The target was a DUF1905 domain-containing protein from Alphaproteobacteria.

Target sequence: MTDLTLEFTAVLWASAGPGAWYFLTLPADSAAQIRFFRQRHPGFGTLRVTATLGGSRWATSLFPDKASGSFFLPVKADVRRREGLHPGIEATVSLTLSL

Starting antibody Fv, with the heavy chain (HC) and light chain (LC) each numbered sequentially: VH: QVQLVQSGAEVKKPGSSVKVSCKASGYTFSDYAIHWVRQAPGQGLEWIGYIIPRLNSAEYNQKFKDKATITADESTNTAYMELSSLRSEDTAVYYCARYSVNRSYWGQGTLVTVSS VL: DIQMTQSPSTLSASVGDRVTITCSASSSVDYVHWYQQKPGKAPKLLIYTTSKLASGVPARFSGSGSGTEFTLTISSLQPDDFATYYCHQYHNNQYTFGQGTKVEVK

Predicted structure:
Amino acid sequence: MTDLTLEFTAVLWASAGPGAWYFLTLPADSAAQIRFFRQRHPGFGTLRVTATLGGSRWATSLFPDKASGSFFLPVKADVRRREGLHPGIEATVSLTLSL
Amino acid sequence: QVQLVQSGAEVKKPGSSVKVSCKASGYTFSDYAIHWVRQAPGQGLEWIGYIIPRLNSAEYNQKFKDKATITADESTNTAYMELSSLRSEDTAVYYCARYSVNRSYWGQGTLVTVSS
Amino acid sequence: DIQMTQSPSTLSASVGDRVTITCSASSSVDYVHWYQQKPGKAPKLLIYTTSKLASGVPARFSGSGSGTEFTLTISSLQPDDFATYYCHQYHNNQYTFGQGTKVEVK
Repeated sequence: MTDLTLEFTAVLWASAGPGAWYFLTLPADSAAQIRFFRQRHPGFGTLRVTATLGGSRWATSLFPDKASGSFFLPVKADVRRREGLHPGIEATVSLTLSL
Repeated sequence: QVQLVQSGAEVKKPGSSVKVSCKASGYTFSDYAIHWVRQAPGQGLEWIGYIIPRLNSAEYNQKFKDKATITADESTNTAYMELSSLRSEDTAVYYCARYSVNRSYWGQGTLVTVSS
Repeated sequence: DIQMTQSPSTLSASVGDRVTITCSASSSVDYVHWYQQKPGKAPKLLIYTTSKLASGVPARFSGSGSGTEFTLTISSLQPDDFATYYCHQYHNNQYTFGQGTKVEVK
């Protein structure tokens, strides 16, 4: 019964090269909440999340970004298609992290 | 409230360059893309490119890759677009914009006039 | 690169008319967006993802289509609706606008 729920808005971007990944970078305040949650729950080893964006809901994992101390949320192709997302456009996401 | 405020109109000679500014307020500048779009007199809209300031990463319309340079200054919350080697066909209103899925925010536009 | 062609280029209409504007893509796209622009003003988003109304847009506006053919409809034209309309899409790292459809007073 240890959940973190947060909401943020960020811009979608694509990684370089063929087979590109598509990410939302968590804003600094959202990243801080996740770091604080992980510190308070040392047994929480995974960065698994449930994401909600518009009418879409899916499970995925956050990618930590060492340089910024933030996290990247991957957005899979079927979500991008359903929600009209492409690089350079912003979207609002709700994340739930559970033990 | 989100605002995008652009620099004033410019009159330039052919062969010169111009740098248009777009100052953002009401949101965290580094986290969102700024797009540039132009509209020549009596013509339609043409997308130029965008920058994501946090990533220091710009993407361009292939037509403008050798014409436009898009930059951002996070310390002043300002995006810039520089046009080089100006010609008369570069006369247009230049807009900066921030796109969301269900809404868009636009600057007021900057008229750049290229004439001898 | 995908070209977007709007039809008609200019449309004369009266208040109360049903107005239909089409947008044809040179190859299949997943969705289009529609923008409205009045003289001297920046464009305003009307329809996103083919059929969804943007914030604050009246219900008389609707969008439909798939593949290469998309339609913007104004069910009963109002005086505020005389403007130029653009379809807009993203594909393969490029944003593209249609050439525009001017809706003017008959």

Every structure and every binding outcome described here was predicted by computation, and none was measured.

## Round 1: LC position 31

Versus the starting design, the LC Y31V variant was predicted to be the stronger binder. In CDR-L1, Tyr31 had rested against the target's Gly84 and His86 and hydrogen bonded to the backbone of Leu85. The smaller valine kept only the Gly84 contact. LC Tyr95 also let go of target His86, and HC Val101 of target Ile89.

A gain that came with so many losses was hard to explain from contacts, though the large ring may have been an awkward fit beside this target loop. The variant became the working design.

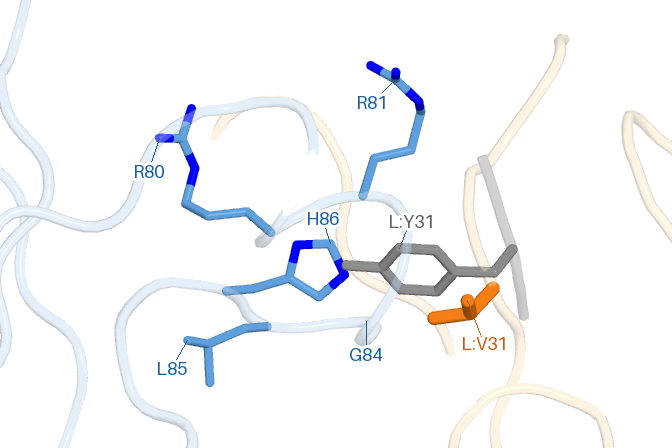
LC Y31V is shown near target Gly84, Leu85 and His86, with the old side chain gray, the new one orange and the target's residues blue. In every panel, a dashed line is a polar contact in that particular model; some don't hold up in repeat predictions, and the text doesn't count them.

## Round 2: HC 35, LC 31 and LC 90

For the HC H35Y + LC V31S + LC Y90M variant, the predicted affinity declined sharply. The model could not place this antibody on the target with confidence, so there were no new contacts to read.

In the working design, HC His35 hydrogen bonded to the backbone of target Gly88, LC Val31 touched Gly84, and LC Tyr90 lay against His86 and Pro87. All three swaps thus disturbed the hold on one short stretch of target. None could be blamed individually, and all were dropped.

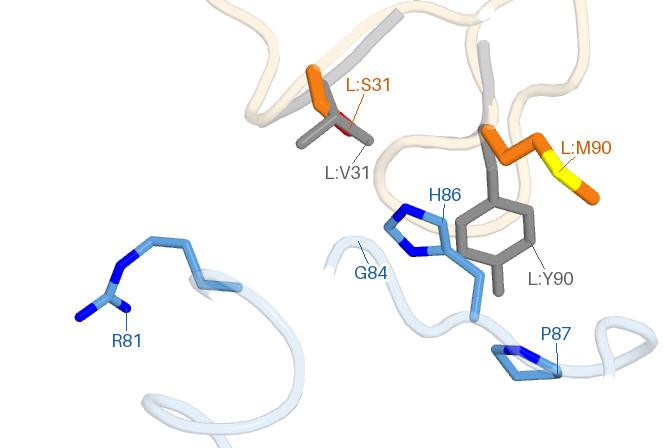
LC Y90M and LC V31S are laid onto the earlier design's pose, near target Arg81, Gly84, His86 and Pro87.

## Round 3: HC 54, LC 33 and LC 49

HC R54Q + LC H33K + LC T49V was predicted to favor complex formation strongly. In CDR-L2, Thr49 had hydrogen bonded to the backbone of target Glu83, in a helix. Valine, similar in shape but lacking the hydroxyl, nestled against that residue instead. LC Lys33 gave up the histidine's faint contact with target Gly84, while HC Gln54 grazed target Thr25, where arginine had found no regular partner. HC Val101 lost touch with target Ala91.

A nonpolar surface may have suited LC position 49, but these modest changes did not account for so large a gain, and no swap was tested alone. All three were carried forward.

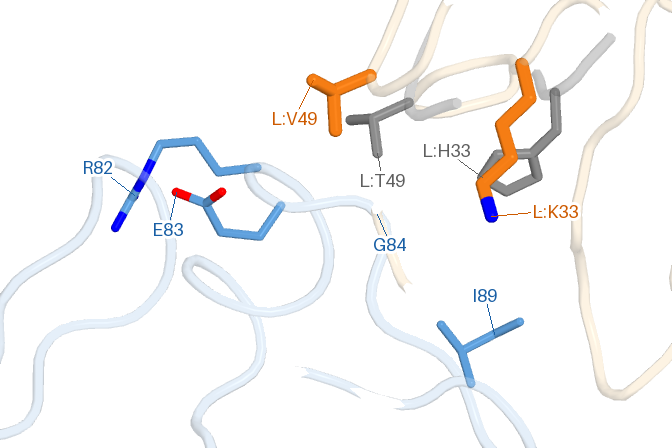
LC T49V and LC H33K are shown with target Arg82, Glu83, Gly84 and Ile89.

## Round 4: LC position 30

The LC D30G form of the binder gripped the target less tightly in the prediction. Asp30 had leaned on target Arg81, placing a negative charge near a positive one. Glycine, with no side chain, hardly reached it. Over on the heavy chain, Tyr32 also lost its hydrogen bond to the backbone of target Thr9. Either loss could have contributed, and Asp30 stayed.

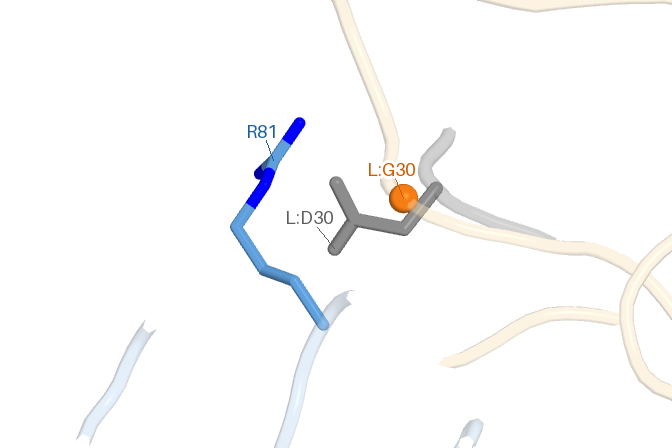
LC D30G is shown beside target Arg81.

## Round 5: HC 55 and LC 31

Carrying HC L55M + LC V31E, the modelled complex appeared more stable than that of the working design. In CDR-H2, methionine lay against target Trp13, as leucine had. The visible change was in CDR-L1, where Val31 had by now only skimmed target Arg81, Arg82 and Gly84. Glutamate settled against Gly84 and hydrogen bonded to His86, and its neighbor LC Asp30 formed a salt bridge with Arg81.

An acidic side chain plausibly suited this arginine-rich patch, although the methionine might have helped too. Both swaps joined the working design.

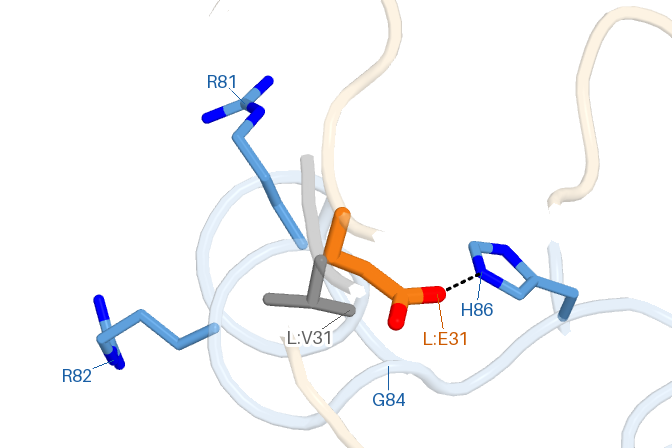
LC V31E is shown with target Arg81, Arg82, Gly84 and His86.

## Round 6: HC position 50

The next swap, HC Y50L, weakened the predicted affinity for the target. Tyr50 in CDR-H2 had covered the target's Pro87 and Gly88, and leucine made only glancing contact with them. Proline and glycine offer a shallow surface that an aromatic ring covers well, and a shorter, branched side chain probably could not match it. The tyrosine was kept.

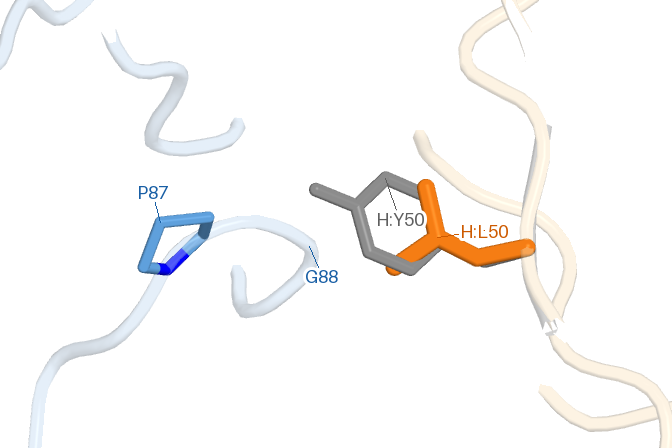
HC Y50L is shown against target Pro87 and Gly88.

## Round 7: HC position 98

Versus the working design, the HC R98Y variant was predicted to be the weaker binder. Arg98, at the base of CDR-H3, had formed a salt bridge with target Glu90. Tyrosine still touched and hydrogen bonded to that glutamate, but it offered no opposing charge.

Nearby, HC Tyr32 lost its hold on target Thr9 and Glu90, and a new contact between HC Ala33 and target Val11 evidently did not compensate. The arginine seemed both to pair with the acid and to keep Tyr32 in position, and it stayed.

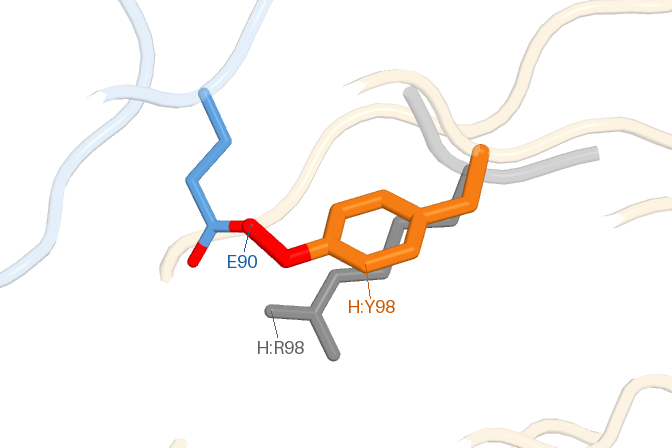
HC R98Y is shown beside target Glu90.

## Round 8: HC positions 55 and 98

For the HC M55W + HC R98Y variant, the computed affinity fell steeply. Tyr98 again traded the salt bridge with target Glu90 for a hydrogen bond, and Trp55 met target Thr25 instead of Trp13. The HC Tyr32 bond to target Thr9, the HC Val101 contact with Leu85 and the LC Asp30 salt bridge to Arg81 all disappeared. In exchange, HC Ala33 reached target Val11 and LC Lys33 bonded to the Gly84 backbone.

Since R98Y alone had cost less, the tryptophan probably added to the damage, perhaps because it was too bulky to sit beside Trp13. Neither swap was kept.

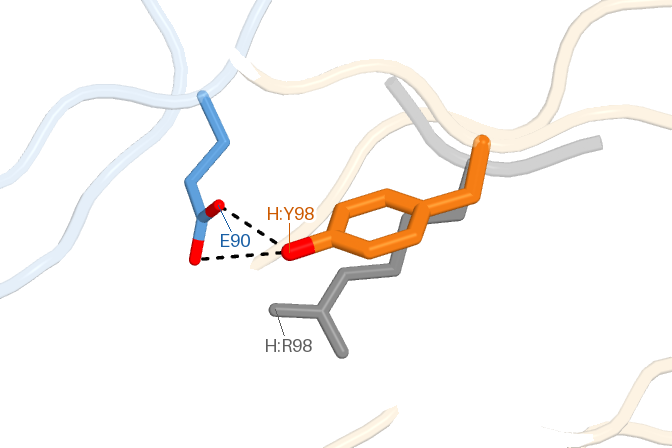
HC R98Y, one of this round's two swaps, is shown with target Glu90.

## Round 9: HC 55 and LC 90

HC M55V + LC Y90L likely disfavored complex formation, according to the prediction. Valine, apparently too short, lost the methionine's contact with target Trp13. In CDR-L3, Leu90 stayed against target His86, added a backbone hydrogen bond to it and reached Ile89, but gave up the tyrosine's contact with Pro87. LC Tyr95 meanwhile lost Ile89.

Uncovering either Trp13 or Pro87 could have explained the decline, and the working design remained as it was.

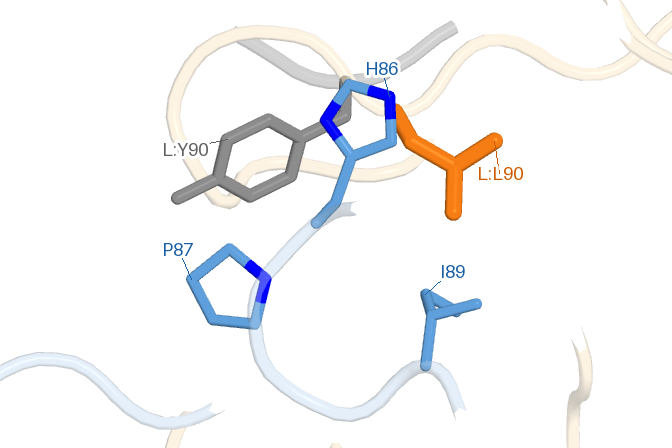
LC Y90L is shown with target His86, Pro87 and Ile89.

## Round 10: HC position 99

The HC Y99L form of the binder was predicted to grip the target more tightly. Like the tyrosine before it, this CDR-H3 leucine touched target Ile89 and made a main-chain hydrogen bond with the backbone of Glu90. The only contact to change was the salt bridge from LC Asp30 to target Arg81, which was lost.

The contacts therefore did not explain the gain, though a compact aliphatic side chain may have fitted better against isoleucine. Leu99 was carried forward.

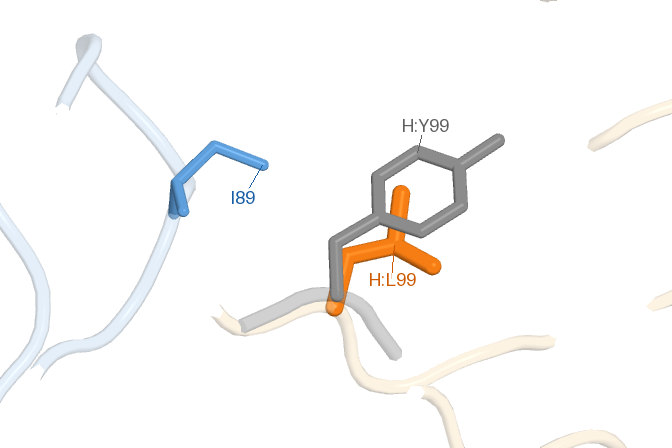
HC Y99L is shown next to target Ile89.

## Round 11: HC position 31

Carrying HC D31G, the predicted complex appeared about as stable as before. Asp31 in CDR-H1 had only brushed the target's Val11 and Pro27, and glycine still brushed Val11. This side chain seemed to contribute little, unlike the aspartate at LC position 30, which faced an arginine. With nothing gained, the swap was not adopted.

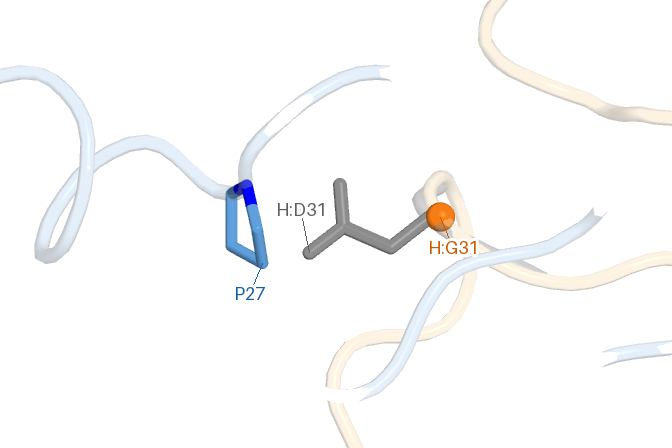
HC D31G is shown near target Pro27.

## Round 12: HC positions 33 and 52

The pairing HC A33W + HC I52T greatly weakened the modelled affinity. Ala33 had sat against target Gly88, and tryptophan spread from there to Val11 and Trp13. The smaller, polar Thr52 lost the isoleucine's contact with Val11.

The neighbors suffered as well: HC Tyr50 lost target Pro87, HC Met55 lost Trp13, and HC Tyr32 lost its bond to Thr9. The big ring may have won its contacts by displacing others, though the threonine's share of the harm was unknown. Both swaps were discarded.

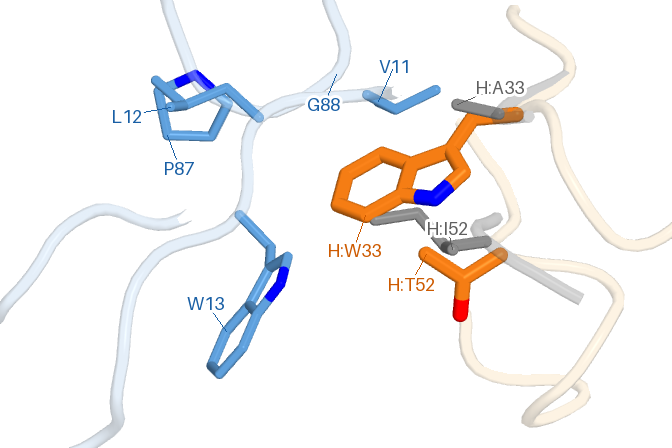
HC A33W and HC I52T are shown with target Val11, Trp13, Pro87 and Gly88.

## Round 13: HC 100 and LC 49

Versus the working design, the HC S100T + LC V49R variant was predicted to be much the weaker binder. Thr100 touched target Glu90, as serine had. Arg49 kept the valine's contact with target Glu83, extended to Gly84, and hydrogen bonded to the backbones of Arg81 and Arg82. HC Gln54 gained a bond to the target's Thr25 backbone, and HC Ala33 reached Val11.

Yet HC Leu99 lost both target Ile89 and its backbone bond with Glu90, and HC Tyr32 lost its bond to Thr9. Threonine's extra methyl might have distorted CDR-H3, or the long arginine might have shifted the whole antibody. Either way, gains at the edges did not seem to repay losses at the center, and neither swap was retained.

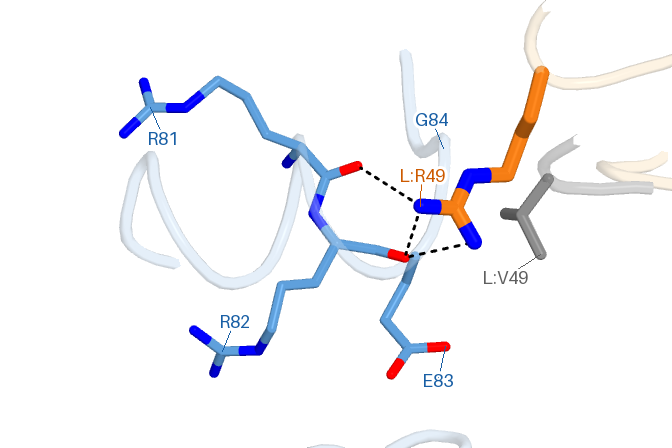
LC V49R is shown with target Arg81, Arg82, Glu83 and Gly84.

## Round 14: HC position 33

For the HC A33H variant, the predicted affinity dropped markedly. Histidine kept the alanine's contact with target Gly88 and added Val11, which HC Tyr32 now touched too. However, HC Ile52 lost Val11, and Tyr32 again lost its bond to target Thr9.

This echoed the tryptophan variant, now without a second swap, and suggested that the position had too little room for a ring. Alanine stayed.

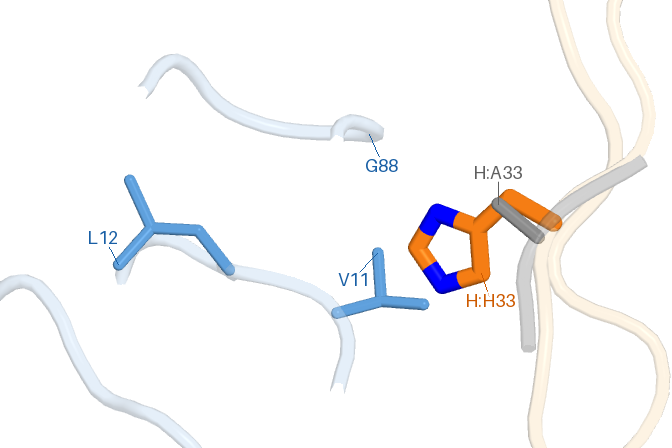
HC A33H is shown with target Val11, Leu12 and Gly88.

## Round 15: HC position 98

HC R98H was expected to disfavor complex formation. Histidine, shorter than arginine and mostly uncharged at neutral pH, hydrogen bonded to target Glu90 but lost the salt bridge and the close packing. HC Tyr32 came away from target Thr9 and Glu90, just as it had with tyrosine at position 98. Both replacements implied that a hydrogen bond was a poor substitute for the charge pair, so Arg98 remained.

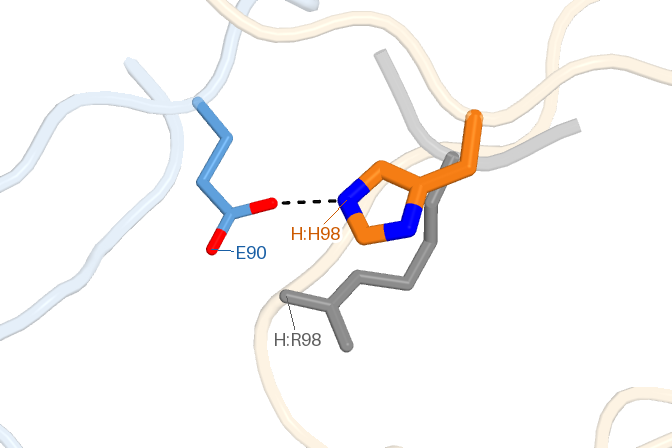
HC R98H is shown beside target Glu90.

## What the predictions favored

The best design was the one reached in round 10, carrying HC R54Q + L55M + Y99L and LC Y31E + H33K + T49V. It had a confidently modelled interface and was predicted to bind far better than the starting antibody.

Final sequence: VH: QVQLVQSGAEVKKPGSSVKVSCKASGYTFSDYAIHWVRQAPGQGLEWIGYIIPQMNSAEYNQKFKDKATITADESTNTAYMELSSLRSEDTAVYYCARLSVNRSYWGQGTLVTVSS VL: DIQMTQSPSTLSASVGDRVTITCSASSSVDEVKWYQQKPGKAPKLLIYVTSKLASGVPARFSGSGSGTEFTLTISSLQPDDFATYYCHQYHNNQYTFGQGTKVEVK

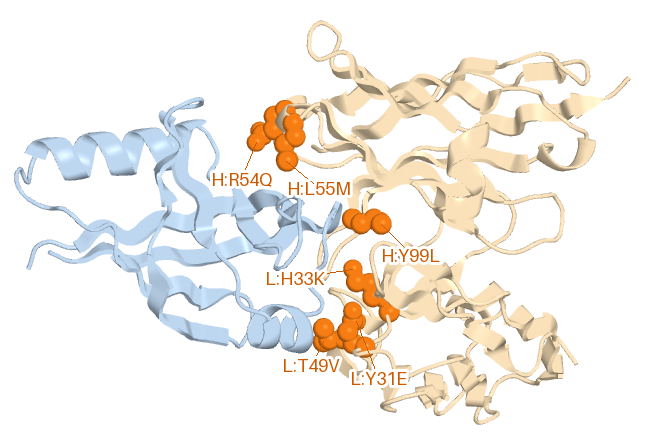
The whole final complex is shown with the target pale blue, the binder pale orange and the side chains that differ from the start as orange spheres.

The predictions favored a binder that held the target's strand from Gly88 to Ala91. That meant a long, positive side chain at HC 98 for Glu90, backbone bonds to the same residue from HC 99 and 101, and leucine rather than tyrosine at HC 99 against Ile89. Target Gly88 was best met by a small residue at HC 33 and the ring of HC Tyr50, with HC His35 bonding to its backbone. On the neighboring strand, the favored design used nonpolar HC Ile52 and Met55 for Val11 and Trp13, and HC Tyr32 for Thr9.

Along the target's helix and loop, the favored light chain offered acidic residues at 30 and 31 toward Arg81 and His86, a compact valine at 49 against Glu83, and tyrosines at 90 and 95 around His86 and Pro87. Several of these choices were tested only in combination, or never varied, and so were less certain.

The predictions argued against rings at HC 33, losing the charge at HC 98, trimming HC 50 or LC 30, and probably very bulky or short side chains at HC 55. Above all, they argued against adding contacts at the expense of established ones: every variant seen to lose the hydrogen bond from HC Tyr32 to target Thr9 was predicted to bind more weakly.